# Shaping a minibinder for a bleomycin resistance protein

A tryptophan on a target loop, surrounded by binder side chains, is the landmark of this site on the bleomycin resistance protein from Bacteroidota. The binder is a helical minibinder of 92 residues. All structures and binding changes described here are computed, and none has been checked by experiment.

Target sequence: MLTAVNPKLPMRKAAITKRYYIEQLGFSLLSDYGKYLIFGKDEVEIHFFEFKDLDPHENYGQVYLRTDDIDGLYQSFLSSGVAIHPSAPLQTKPWGQREFSLLDPDYNLLTFGQAVV

Starting binder: GSERQRRAERVIRRVLRAVEFLKRQGVFSREAQDVLLAELAALAKFFGNGEEIAEYFRQQVRDLVKNPTVSNFLYLQNEVNSFIDVARKVVA

Backbone model:
């Protein structure tokens, strides 16, 4: 029985990633090993590894995060000044999934989704 | 049930191959765009609002062509995968 999976995403500068995920996205820093960070929020955990030479315009880093209150999450992000991806505002898709996306400082794509009845 | 599920799974595989085809050919490839949109439309037929879904993806492809960054391609891919996930539940 598998019990968990944790995304691992690249970061160029740990200090920038810590500031963004803690202050804007509301994650808690669970562990800081310098070149490797572990963040938690609710029941999810995201890891970061240092990649100083990353070209953010070629970054394929991505995660899909499911939530049980996407409208509340979206509003909390807006209140914290989070920039939402301009092509991916909060919207109910015609197949019944409500979604929005953002890019973090290293252009990792985070998509948040909730099934609507 | 299982024949409908098998038919949908075959279309899903074609959709996934069409996304890879667009990636390999580049987002400006009209052939790859048309193949992807045709397969998405075929999957959309399992939904009561299939034309609305098909039109959504036509607009998404147009938007990608206007700003063809890696992150925008990943967004299209995420939307396709989100649609596939729901389609699997609809045909279950």
């Amino acid at each position: 029985m598998l019990t968990a999976v944790n995304p691992k995403l690249p970061m160029r500068k740990a200090a920038i990633t810590k500031r963004y995920y803690i202050e804007q996205l509301g994650f808690s820093l669970l562990s800081d090993y310098g070149k490797y960070l572990i963040f938690g929020k609710d029941e999810v955990e995201i890891h970061f590894f240092e990649f100083k030479d990353l070209d953010p315009h070629e970054n394929y880093g991505q995660v899909y995060l499911r939530t049980d209150d996407i409208d509340g999450l979206y509003q909390s992000f807006l209140s914290s000044g989070v920039a939402i991806h301009p092509s991916a505002p909060l919207q109910t898709k015609p197949w019944g999934q409500r979604e929005f996306s953002l890019l973090d400082p290293d252009y990792n794509l985070l998509t948040f989704g909730q099934a609507v009845v | 049930g299982s024949e409908r599920q098998r038919r949908a799974e075959r279309v899903i595989r074609r959709v996934l191959r069409a996304v890879e085809f667009l990636k390999r050919q580049g987002v400006f490839s009209r052939e790859a765009q048309d193949v992807l949109l045709a397969e998405l439309a075929a999957l959309a037929k399992f939904f009561g609002n299939g034309e609305e879904i098909a039109e959504y993806f036509r607009q998404q492809v147009r938007d990608l062509v206007k700003n063809p960054t890696v992150s925008n391609f990943l967004y299209l891919q995420n939307e396709v995968n989100s649609f596939i996930d729901v389609a699997r539940k609809v045909v279950a």

Each trial edits the incumbent, the best design so far, and is compared with it.

## 1. L74F

Binder Leu74, on helix 4, rests against target Tyr60. What does an aromatic ring do here?

The edit is predicted to weaken binding greatly. Phe74 still meets Tyr60, but binder Val70 loses target Glu58 and Tyr60, suggesting that the ring crowds its neighbour away.

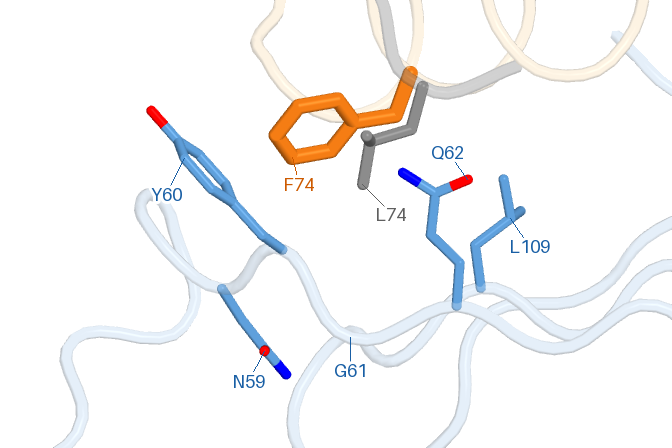
L74F, with the old side chain gray, the new one orange, and target residues including Tyr60, Gln62 and Leu109 blue. Each close-up shows one of several predicted models, with close polar atoms joined by dashes; a bond that most other predictions lack is treated as absent in the text.

## 2. S71K

What if binder Ser71, which touches target Leu103 from helix 4, becomes lysine?

The variant underperforms in silico. Lys71 keeps Leu103 and hydrogen-bonds to the backbone of target Asn59 and Tyr107, but binder Asn72 loses its bond to target His85. That loss may outweigh the gains.

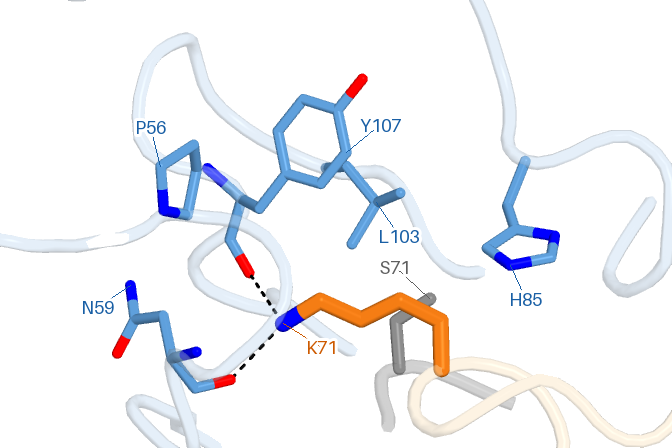
S71K beside target Asn59, His85, Leu103 and Tyr107.

## 3. Y56F

Binder Tyr56, on helix 3, lies against target Lys93, Pro94 and Trp95 and hydrogen-bonds to Lys93. Does its hydroxyl matter?

Predicted binding is about the same without it, and Tyr56 stays. Phenylalanine gives up the hydrogen bond but covers the same residues, so the bond seems dispensable.

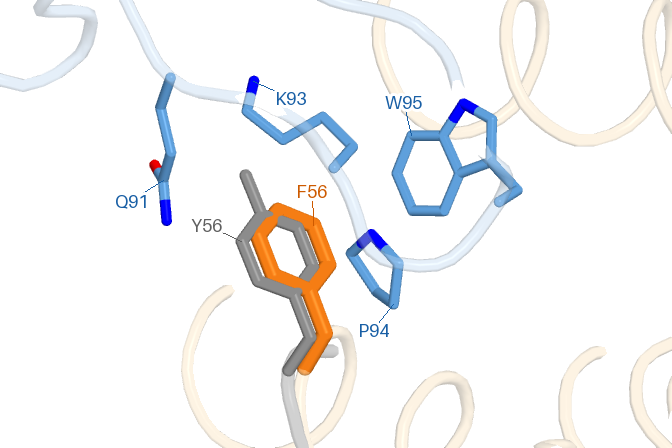
Y56F with target Lys93, Pro94 and Trp95.

## 4. S82R

Binder Ser82, on helix 4, hydrogen-bonds to target Trp95 and Glu99. How does arginine fare in its place?

It runs level with the incumbent in silico and is not kept. Arg82 loses those bonds and lies against target Tyr64, near the like-charged Arg66. New hydrogen bonds elsewhere, to target His85 and Ser87, may compensate.

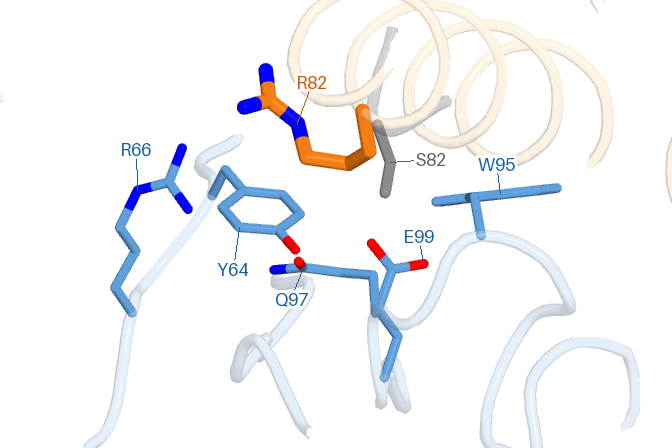
S82R among target Tyr64, Arg66, Trp95 and Glu99.

## 5. S82G

What happens when the same serine, bonded to target Trp95 and Glu99, loses its side chain?

Computed binding hardly moves, so serine remains. Gly82 only grazes Trp95, while binder Ser71 and Asn72 gain bonds to target His85 and Ser87. The serine's own bonds appear replaceable.

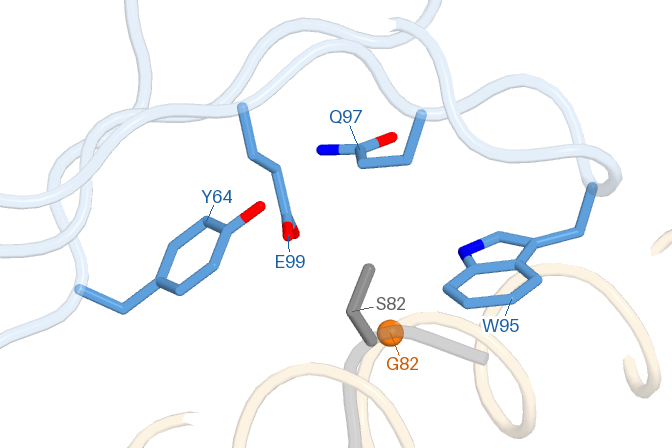
S82G near target Trp95 and Glu99.

## 6. Y56I

Can isoleucine stand in for binder Tyr56 against target Lys93, Pro94 and Trp95?

This design underperforms in silico by a wide margin. Ile56 retains Pro94 and Trp95 but loses Lys93 entirely. Since phenylalanine is tolerated, the position probably needs a broad ring that reaches along the lysine.

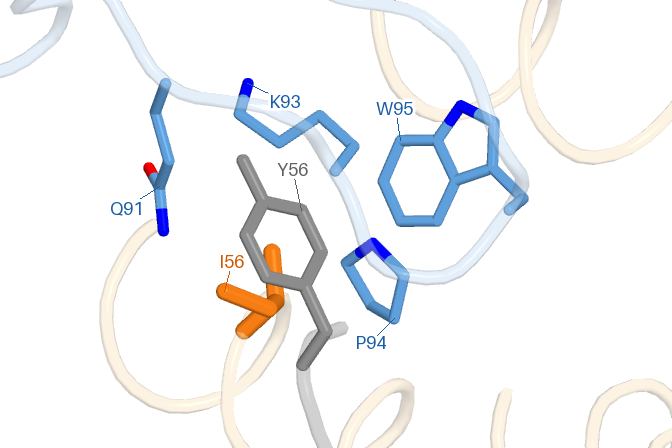
Y56I with target Lys93, Pro94 and Trp95.

## 7. Q77N

Binder Gln77, on helix 4, only brushes target Gln62. Does a shorter amide change anything?

Predicted binding is essentially unchanged, and Gln77 stays. Asn77 makes no lasting target contact, and there is probably little to lose here.

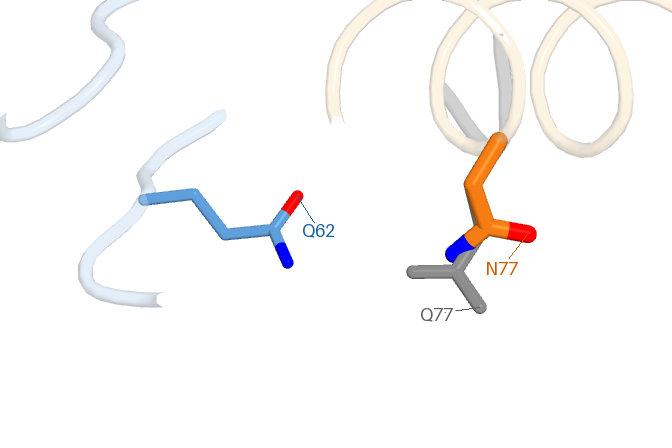
Q77N beside target Gln62.

## 8. L74V

What if binder Leu74, against target Tyr60, shrinks to valine?

The edit is predicted to strengthen binding and joins the incumbent. Val74 touches target Gln62 and Leu109 as well as Tyr60, while binder Val70 gains target His57 and binder Phe73 gains Tyr60. A compact side chain seems to let helix 4 settle closer, which fits the opposite result with phenylalanine.

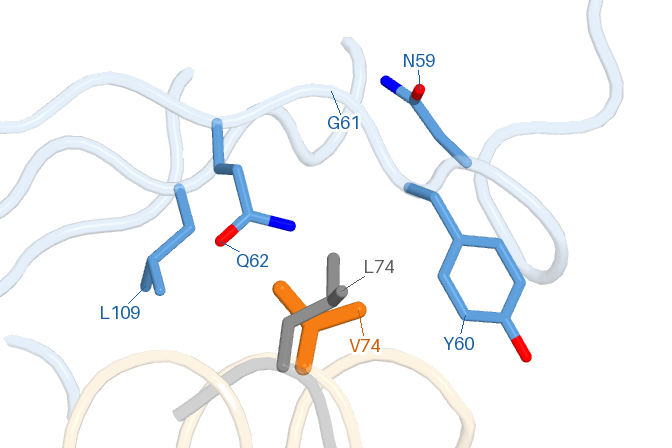
L74V among target Tyr60, Gln62 and Leu109.

## 9. Y75E

Binder Tyr75, on helix 4, covers target Ser87, Ala88 and Ser101 and hydrogen-bonds to Lys93. How does glutamate compare?

The two are roughly tied in silico, so tyrosine remains. Glu75 keeps Ala88 and hydrogen-bonds to Ser101, perhaps making up for the lost ring.

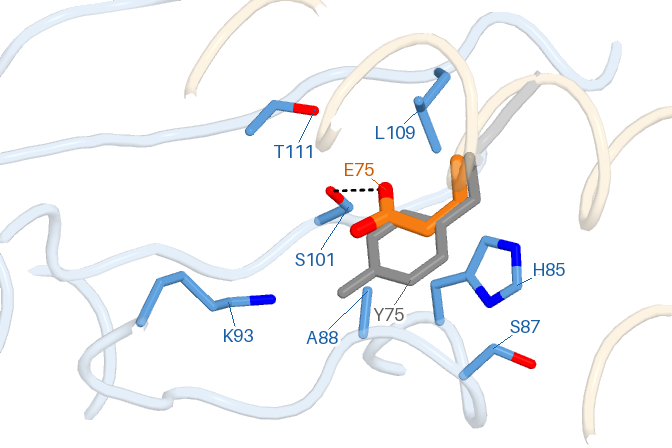
Y75E near target Ser87, Ala88, Lys93 and Ser101.

## 10. N78S

Binder Asn78, on helix 4, touches target Leu109 and hydrogen-bonds to Thr111. What does serine do there?

It outperforms the incumbent in silico and is carried forward with L74V. Ser78 retains only the bond to Thr111. A smaller polar group may fit more easily against the target's strands, though no new contact explains the gain.

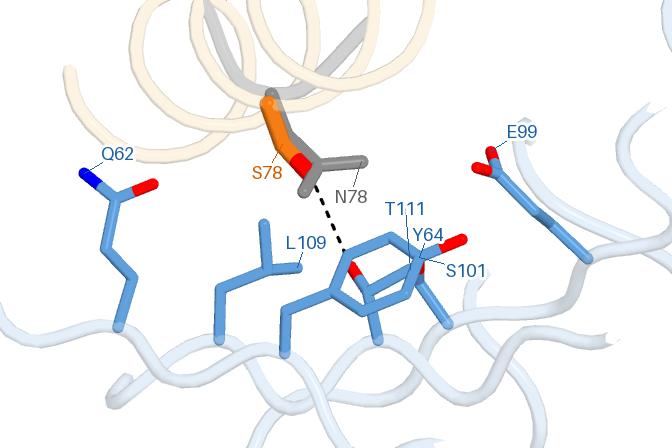
N78S with target Gln62, Leu109 and Thr111.

## 11. V86T

Binder Val86, on helix 4, flanks target Trp95. Does swapping a methyl for a hydroxyl matter?

Modelled binding holds steady, and valine stays. Thr86 preserves the contact, probably because the two side chains share a shape.

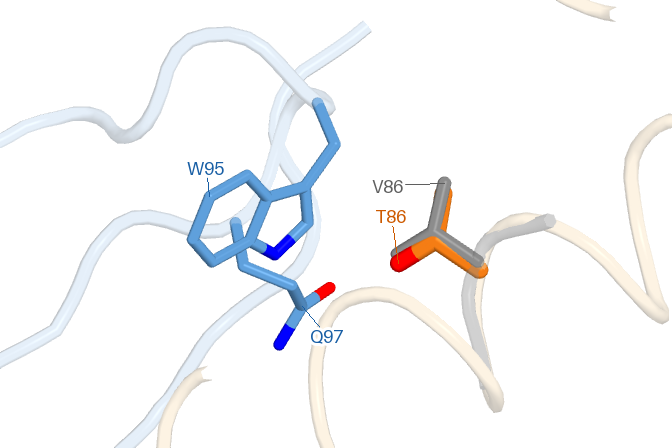
V86T beside target Trp95 and Gln97.

## 12. S82F

What if binder Ser82 trades its hydrogen bonds to target Trp95 and Glu99 for a phenyl ring?

Binding is predicted to weaken sharply. Phe82 reaches target Tyr64, Arg66, Trp95 and Gln97, but binder Phe47 and Ile53 lose Trp95, and binder Ser78 loses its bond to target Thr111. A rigid ring may wedge the surfaces apart where flexible arginine can bend aside.

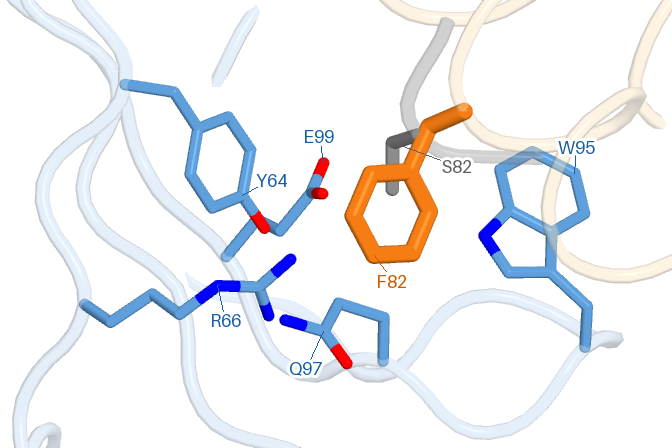
S82F among target Tyr64, Arg66, Trp95 and Gln97.

## 13. F83L

Binder Phe83, on helix 4, leans on target Trp95. Can leucine do the same job?

The designs are about even in silico, and Phe83 stays. Leu83 also touches Trp95, suggesting that hydrophobic bulk suffices here.

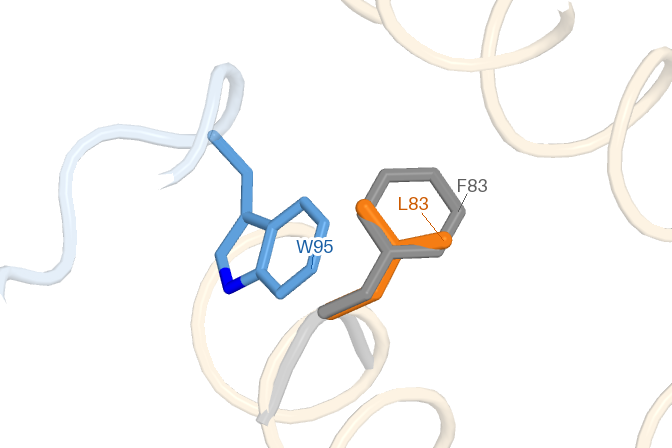
F83L beside target Trp95.

## 14. D85E

Binder Asp85, on helix 4, forms a salt bridge with target Arg66. What follows from lengthening the acid?

Predicted binding barely shifts, and the edit is not kept. Glu85 has no stable target contact, so the salt bridge apparently contributes little.

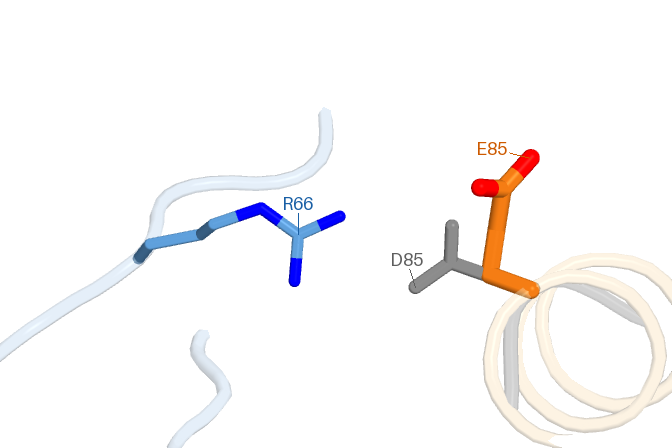
D85E near target Arg66.

## 15. S82Y

How does tyrosine, a ring with a hydroxyl, fare where binder Ser82 bonds to target Trp95 and Glu99?

It underperforms heavily in silico. Tyr82 touches target Tyr64 and Trp95 and hydrogen-bonds to Arg66 and Gln97, yet binder Phe47 and Ile53 again lose Trp95. As with phenylalanine, the ring likely disrupts the fit around the tryptophan.

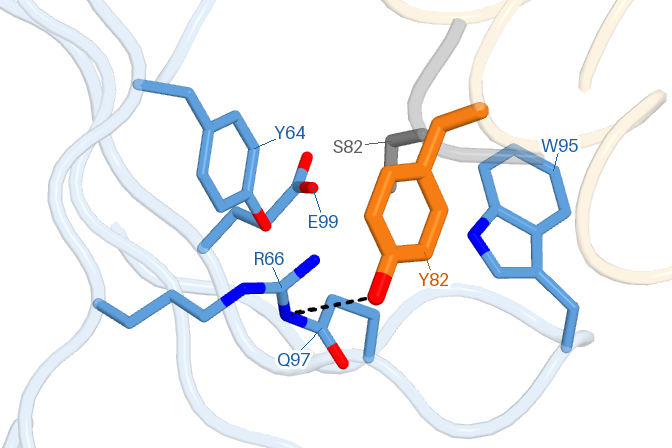
S82Y among target Tyr64, Arg66, Trp95 and Gln97.

## 16. D85R

What happens when binder Asp85, salt-bridged to target Arg66, reverses its charge?

The edit is predicted to strengthen binding and enters the incumbent. Arg85 lies against Arg66 despite their like charges, and binder Lys89 no longer sits near that arginine. Arginines can stack their flat ends, so direct contact and less repulsion from Lys89 may both help, although the explanation is uncertain.

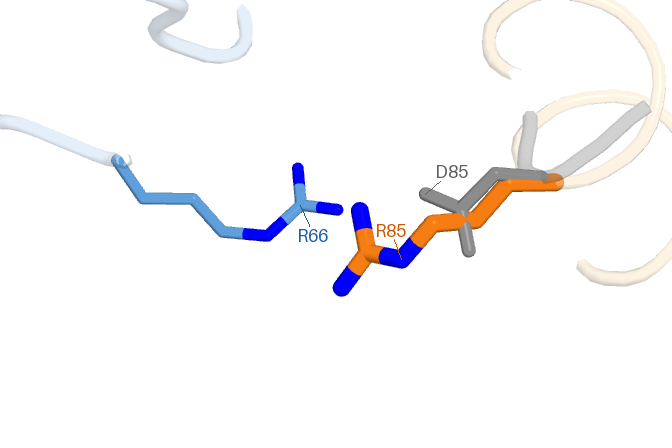
D85R near target Arg66.

## 17. E52R

Binder Glu52, on helix 3, touches target Pro94. Does reversing this charge matter?

Computed binding stays much the same, and Glu52 remains. Arg52 also touches Pro94, so the contact probably depends little on charge.

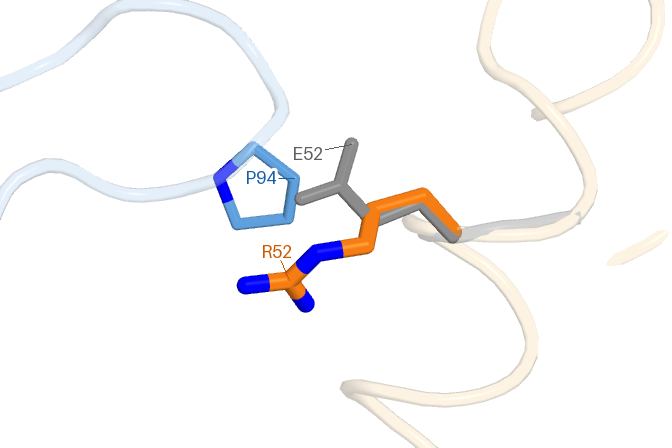
E52R beside target Pro94.

## Which design comes out ahead?

The best design combines L74V, N78S and D85R, all on helix 4. It far outperforms the start in silico, and its interface is modelled with confidence.

Final binder: GSERQRRAERVIRRVLRAVEFLKRQGVFSREAQDVLLAELAALAKFFGNGEEIAEYFRQQVRDLVKNPTVSNFVYLQSEVNSFIRVARKVVA

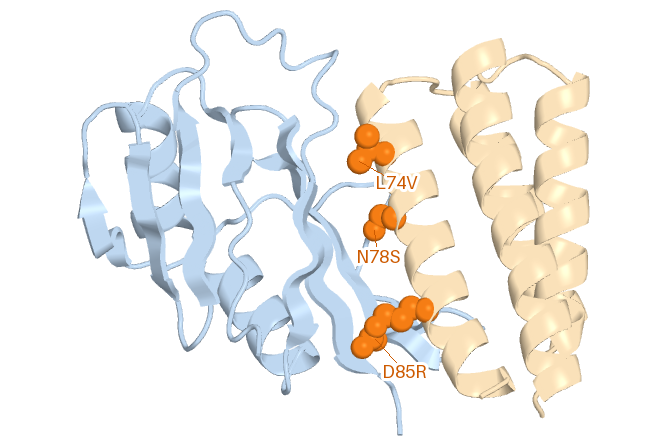
The final complex, with the target pale blue, the binder pale orange and the side chains that differ from the start as orange spheres.

## What does this target want from a binder?

The predictions favor a hydrophobic cradle for target Trp95, built from binder Phe47, Ile53, Tyr56, Phe57, Phe83 and Val86. Position 56 appears to need an aromatic ring that reaches target Lys93, whereas 83 accepts leucine and 86 accepts threonine. Binder Glu79 also forms a salt bridge with Lys93, though no trial tests it.

Along helix 4, they favor a compact hydrophobic residue at 74 against target Tyr60, Gln62 and Leu109, a small hydrogen-bonding one at 78 facing target Thr111, and arginine at 85 alongside target Arg66.

They disfavor phenylalanine at binder position 74, phenylalanine or tyrosine at 82, isoleucine at 56 and lysine at 71. In these models, the extra contacts of a larger side chain can come at the expense of those its neighbours already make.